Mutating an antibody Fv against a head-tail connector protein

Our target was the head-tail connector protein from Eubacteriales: MNDTKATIEKFEIDLNELKEFLNIYDNSDDTLLNSLVFAGKQYIKDYTGLTEEEMVEKKESLKIALFLIVSDLYDNRGQQSLQNKRNTMLTSILDMYCKNYLH

We started from this Fv, numbered sequentially along VH and VL: VH: QVQLVQSGAEVKKPGSSVKVSCKASGGTFNNYIISWVRQAPGQGLEYLGWIRAIHGSTKYNEKFKGRVTITADKSTSTAYMELSSLRSEDTAVYYCARGSRGFLGMRGPLGYWGQGTMVTVSS VL: DVVMTQSPLSLPVTLGQPASISCRSSQSVPAPAGLYNLYWFQQRPGQSPRRLIYKGSNRDSGVPDRFSGSGSGTDFTLKISRVEAEDVGVYYCMQNRKGDYTFGQGTKLEIK

Modelled complex:
Amino acid sequence: MNDTKATIEKFEIDLNELKEFLNIYDNSDDTLLNSLVFAGKQYIKDYTGLTEEEMVEKKESLKIALFLIVSDLYDNRGQQSLQNKRNTMLTSILDMYCKNYLH
Amino acid sequence: QVQLVQSGAEVKKPGSSVKVSCKASGGTFNNYIISWVRQAPGQGLEYLGWIRAIHGSTKYNEKFKGRVTITADKSTSTAYMELSSLRSEDTAVYYCARGSRGFLGMRGPLGYWGQGTMVTVSS
Amino acid sequence: DVVMTQSPLSLPVTLGQPASISCRSSQSVPAPAGLYNLYWFQQRPGQSPRRLIYKGSNRDSGVPDRFSGSGSGTDFTLKISRVEAEDVGVYYCMQNRKGDYTFGQGTKLEIK
């Protein structure tokens, strides 16, 4: 039973849209991709300080940023060392924000 | 830096099969789609099918009605395309091609191409 | 099932002049972020194809800026602002419906 009154919309993405962005047309990595989306969303929140509501308000620009973060994480999984994945995500996000800040 | 090297030219009789290899180097293999595209002499390009090697997912052009089988060996970064029940109209150059990243990490199909493999089906 | 129709099929051009190649799809080919699953390839004589443009308008790395892709819906265009000798070859558009690729017939660009 859903209470739709005063419900705040969450920042959600369409997995099929992400998969098309990544040129993926099968379902074999869906669990991995969902995990990468979750990690990317958390990293955006931690880096920016945005609330969920604020992220929804900027959904189109943040969706693209998230897709780019996931693309980097996904491309690197076959070459990754045993190092912490969070460090790779942090580097990718910092590079993106540094470029945006300078412009 | 990414290179796709294909096996050499083949001459085949009608009714036989051919298997062309495509070895990738200089980049990741498993996470990208490896596609097969052919070109008959003096003609345009025609898609045959593809494989995404990490889990072995495939897709085929319905035109070939099950005559095409695409496989991959992850340990050697090599994709294979086998075309059976060969006909003279299957005479073509067969290309493999890998997906690639574009601007800002956006991915697309057919970004890197092999040198092509001529398959001649003589009657 | 998506048919791609190119025009013209033969395009003689004087060096240094612009060239324009049209591609029409039988149905819309939308992609995420307002882009299109529409691609352009160049095949120089005796060579493998080379992707020039992906997702409608995005140039691949190493593709000269005299090449541009545009269009929306079902109508797409590849433009070369000033044709050079190395641009001789056949140009193909391609759509990508969930991995089912179809190519246009090709446009042969020649120098007059």

Every structure and effect on binding here is a model's plausible guess, and none was measured.

The first trial combined VH R101H and R107K. R101 formed salt bridges with target D72 and D75, while R107 paired with D75 and lay against target L22 and Y74. With these mutations, recognition of the target was predicted to deteriorate, so the starting design stayed as the template, our best design so far. The variant could not be placed reliably, but a mostly neutral histidine and a lysine in place of arginine's broad guanidinium may have suited this acidic patch less well.

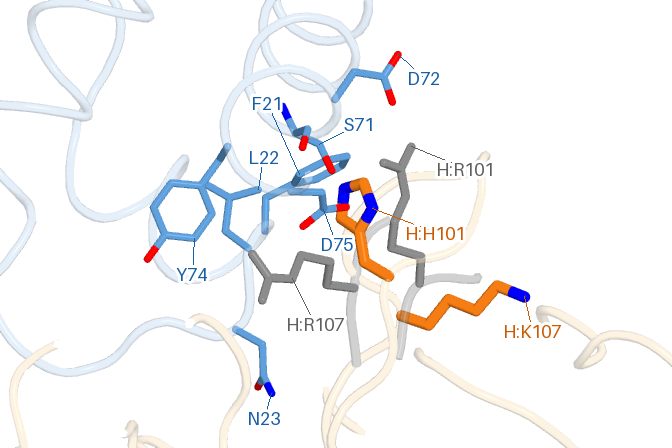
VH R101H and R107K are overlaid on the template's pose near target L22, D72, Y74 and D75, with old side chains gray, new ones orange and target residues blue. Throughout, dashed lines are the polar contacts of just the one model drawn; a bond that most other predictions lack is treated as absent in the text.

The second trial made VH R52K, R107L and G108A. R52 paired with target D26 and D29, R107 paired with target D75, and G108 only grazed target N23. Carrying these mutations, the binder formed a weaker predicted interaction than the template did. Its pose was uncertain. Removing the charge beside D75 was a plausible cause, though the three effects could not be separated.

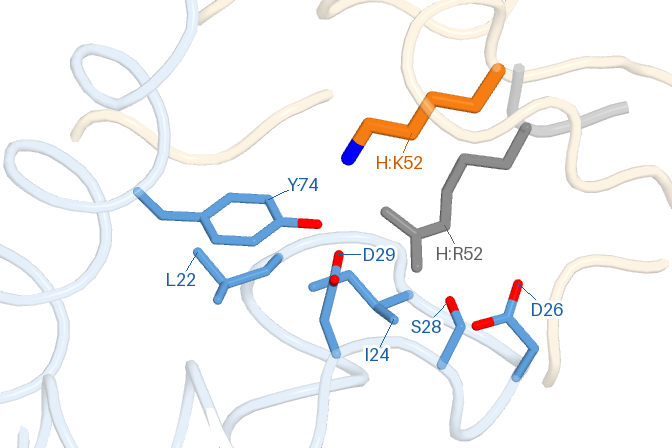
VH R52K is shown with target I24, D26, S28, D29 and Y74.

Next came VH W50S, at a tryptophan that rested against target Y25. According to the structural model, this mutation decreased binding. Serine found no lasting contact, and nearby VH R52 lost its hold on target I24 and S28. The large ring probably both covered Y25 and supported its neighbor.

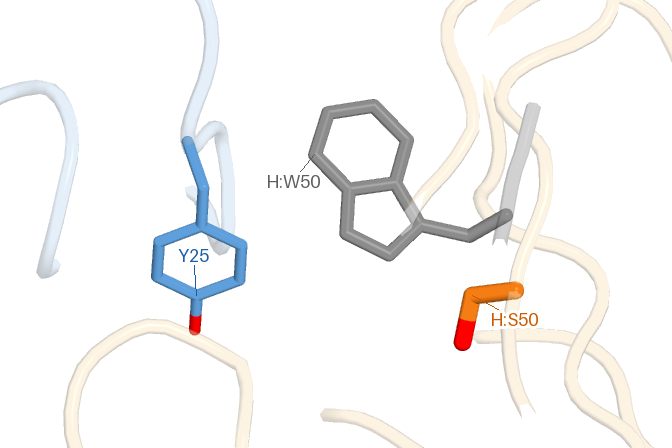
VH W50S is shown beside target Y25.

The fourth trial was VH S57D, where the serine sat against target D26. Following this mutation, the complex was predicted to be less stable. No dependable pose emerged, but repulsion between the new aspartate and D26 was the likely reason.

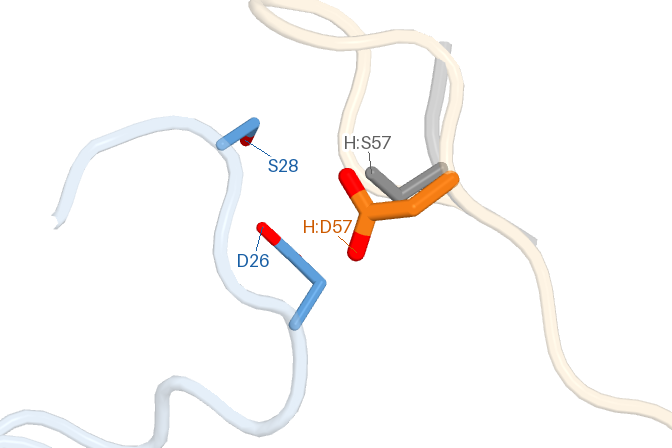
VH S57D is overlaid on the template's pose near target D26 and S28.

The fifth trial made VH R101P, R107L and P109A, all in CDR-H3. The arginines engaged the target's D72 and D75 patch, and P109 brushed target N23. With the binder carrying this set, its affinity was expected to fall sharply. The geometry was uncertain, but both positive charges were gone, and moving a proline may also have reshaped the loop.

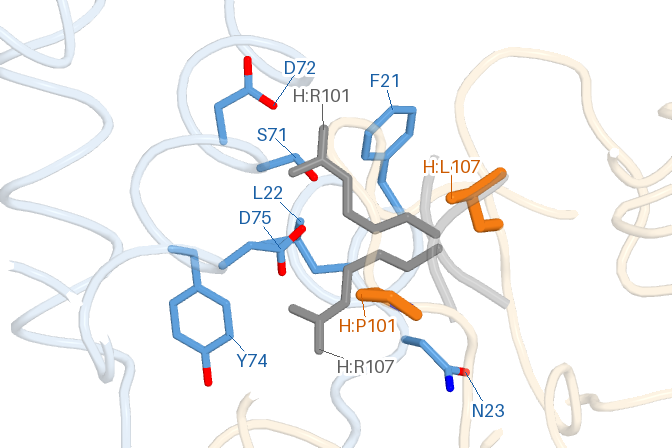
VH R107L and R101P are overlaid on the template's pose near target L22, D72, Y74 and D75.

The sixth trial was VL A33F, in CDR-L1, where alanine scarcely reached target E17 and I64. Relative to the template, this mutation made the modelled interaction stronger, and we carried it forward. The phenylalanine nestled against F21, K63, I64 and F67 on the target's helices, presumably burying a largely hydrophobic surface that a methyl group could not cover.

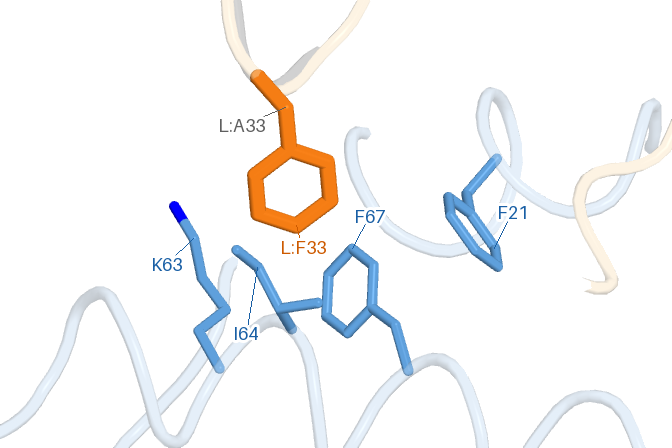
VL A33F is shown among target F21, K63, I64 and F67.

The seventh trial paired VH R52G with M106I. R52 bridged to target D26 and D29 but also lay near the target's positive R77, and M106 leaned on target F21. With both mutations, recognition was predicted to improve, and this variant became the template. Glycine made no stable contact, isoleucine stayed against F21, and VL P32 now reached that ring too. A more rigid side chain at F21, or relief of repulsion from R77, may have offset the lost salt bridges, but neither mutation was tested alone.

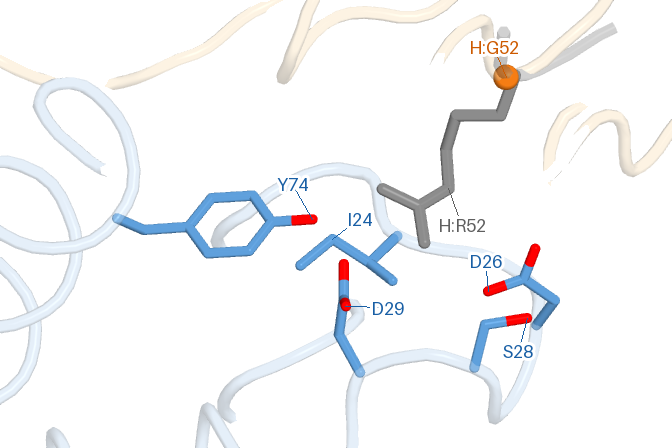
VH R52G is shown with target I24, D26, D29 and Y74.

Then came VH G108T, at the glycine that grazed target N23. Carrying it, the binder formed a weaker computed interaction than the template did. Threonine hardly touched N23 either, while VH N31 slipped from target Y74 and VH Y32 lost its hydrogen bond to target D75. The loop may have shifted, although the contacts gave no clear explanation.

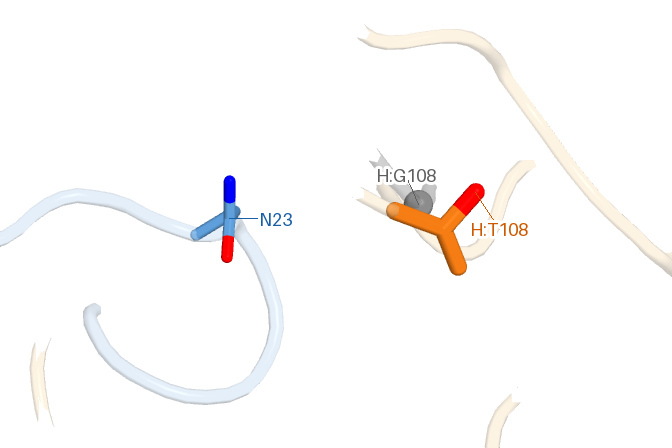
VH G108T is shown beside target N23.

The ninth trial made VL L35M and N96V. L35 lay at the edge of target F21, and N96 hydrogen-bonded to target Y25. According to the structural model, the pair greatly decreased binding. Methionine now lay against F21 and valine against Y25, but the hydrogen bond to Y25 was gone, as were some VH contacts with target Y74 and D75. Added packing perhaps could not replace a polar partner for Y25, though either mutation could have been responsible.

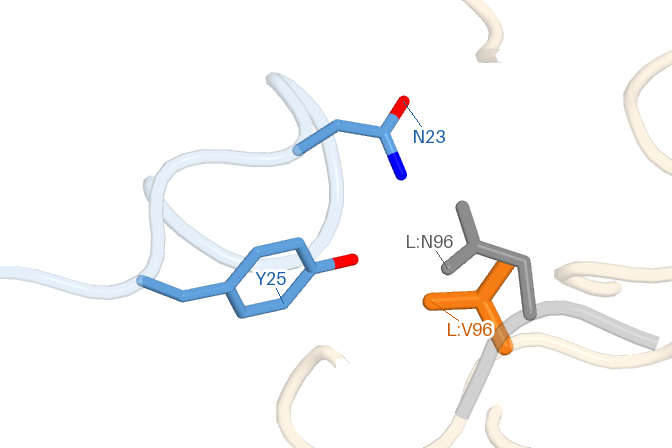
VL N96V is shown with target N23 and Y25.

The tenth trial was VH R101K, at the arginine paired with target D72 and D75. Following this mutation, the modelled complex was about equally stable, and the template kept its arginine. Lysine preserved the salt bridges and also touched target S71, suggesting that positive charge mattered more here than exact shape.

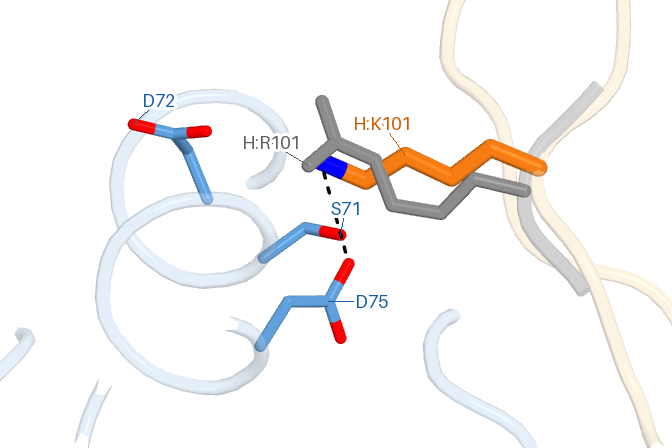
VH R101K is shown with target S71, D72 and D75.

The eleventh trial combined VH G52R, S57T and G108T. G52 had no lasting contact, S57 hydrogen-bonded to target D26, and G108 skimmed target N23. With the binder carrying all three, its affinity was expected to rise, and they entered the template. The restored R52 paired with target D26 and D29, T57 kept the hydrogen bond, and T108 still only skimmed N23. VH R101 also gained a hydrogen bond to target S71, and VH R107 a backbone one to target F21. Since G108T alone had hurt, and R52 had earlier been removed in a favorable pair, these effects probably depended on the surrounding residues.

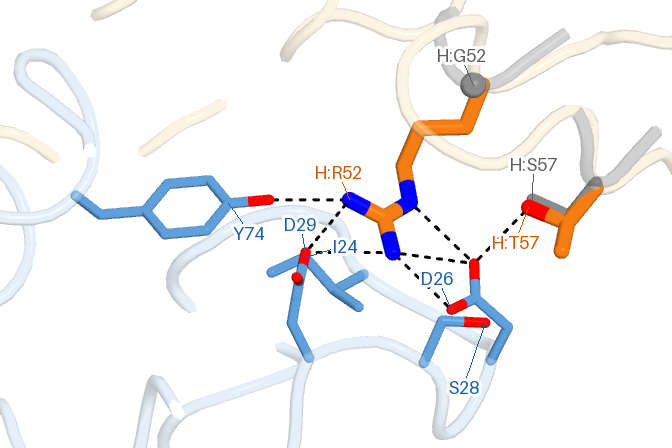
VH G52R and S57T are shown with target I24, D26, D29 and Y74.

The twelfth trial made VH I54Q, R107Y and T108I. I54 rested on target R77, R107 engaged target F21, L22, Y74 and D75, and T108 brushed target N23. Relative to the template, these mutations made the predicted interaction much weaker. Q54 and I108 held no steady contact, and the tyrosine lay against N23 instead of the arginine's partners. Losing the D75 salt bridge likely contributed, in line with the other variants that replaced R107.

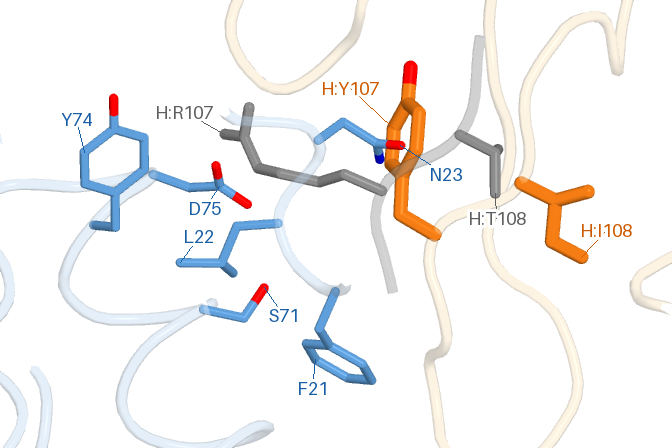
VH R107Y and T108I are shown with target F21, L22, N23, Y74 and D75.

The thirteenth trial paired VH I33A with R101E. I33 sat against target N23 and Y25, and R101 engaged target S71, D72 and D75. With these mutations, recognition was predicted to deteriorate severely. Alanine fell short of the target, and glutamate found a salt bridge with target R86 but sat close to the negative D75. That new pairing apparently could not make up for the repulsion and the lost contacts.

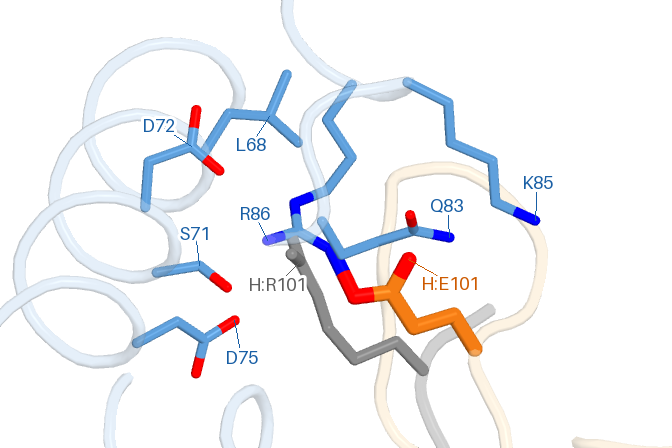
VH R101E is shown with target S71, D72, D75 and R86.

Next was VH N31S, where asparagine touched and hydrogen-bonded to target Y74 and R77. Carrying it, the binder formed a predicted interaction that roughly matched the template's, and we kept N31. Serine retained only the packing against Y74, so those hydrogen bonds seemed to add little.

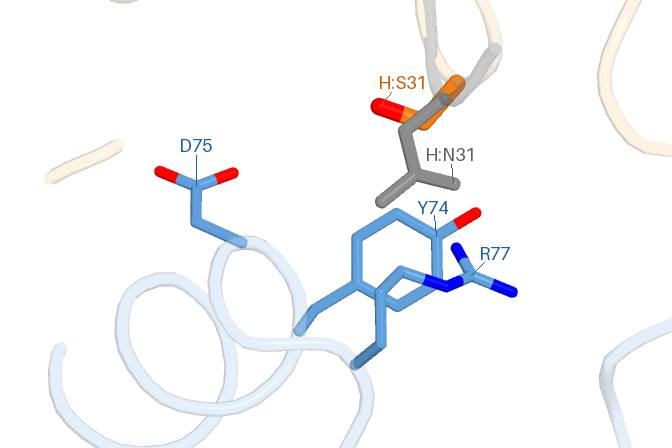
VH N31S is shown with target Y74, D75 and R77.

The fifteenth trial was VL F33A, at the ring lying among target F21, K63, I64 and F67. According to the structural model, this mutation decreased binding, so F33 stayed. Alanine reached only I64. This mirrored the sixth trial and supported the idea that filling this patch helped.

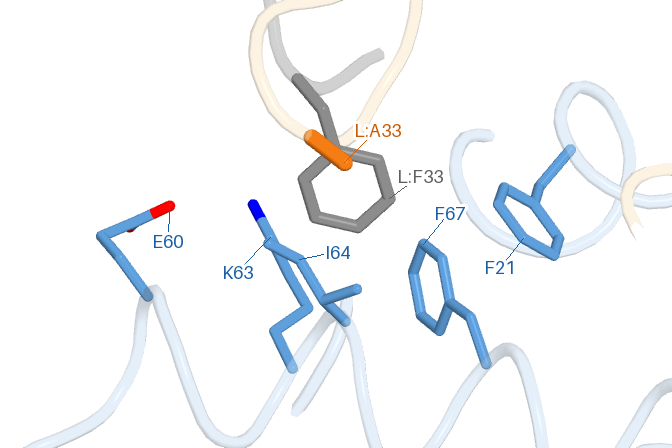
VL F33A is shown among target F21, K63, I64 and F67.

The best design overall was the one from the eleventh trial: VH: QVQLVQSGAEVKKPGSSVKVSCKASGGTFNNYIISWVRQAPGQGLEYLGWIRAIHGTTKYNEKFKGRVTITADKSTSTAYMELSSLRSEDTAVYYCARGSRGFLGIRTPLGYWGQGTMVTVSS VL: DVVMTQSPLSLPVTLGQPASISCRSSQSVPAPFGLYNLYWFQQRPGQSPRRLIYKGSNRDSGVPDRFSGSGSGTDFTLKISRVEAEDVGVYYCMQNRKGDYTFGQGTKLEIK

It differed from the start by VH S57T, M106I and G108T and by VL A33F. It was predicted to bind far better, with moderate confidence in the modelled interface.

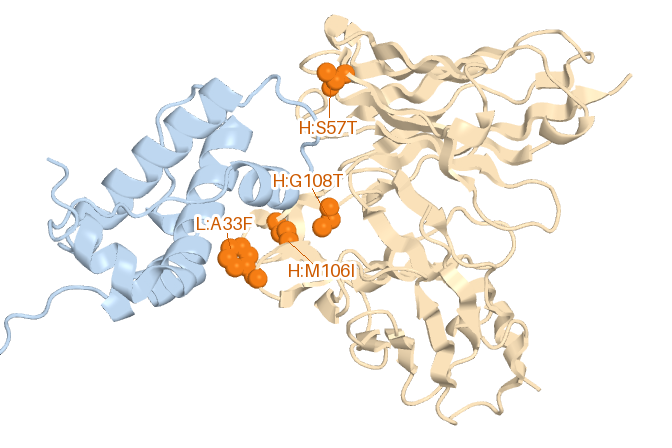
The whole final complex is shown with the target pale blue, the binder pale orange and the side chains that differ from the start as orange spheres.

So what did this target want from a binder? The predictions favored a large aromatic side chain at VL 33, against target F21, I64 and F67. They favored positive charge facing target D72 and D75, with arginine or lysine at VH 101 and arginine at VH 107, although R107 was never changed alone. Around target Y25 they favored VH W50 and, less certainly, a hydrophobic VH I33 and a hydrogen-bonding VL N96. The best combination also put VH R52 and T57 by target D26 and VH I106 on target F21, though their separate contributions remained unresolved, while VH 31 tolerated serine. The changes to avoid, by these predictions, were acidic residues at VH 57 or 101, loss of the positive charges in CDR-H3, and small side chains in place of the rings at VH 50 and VL 33.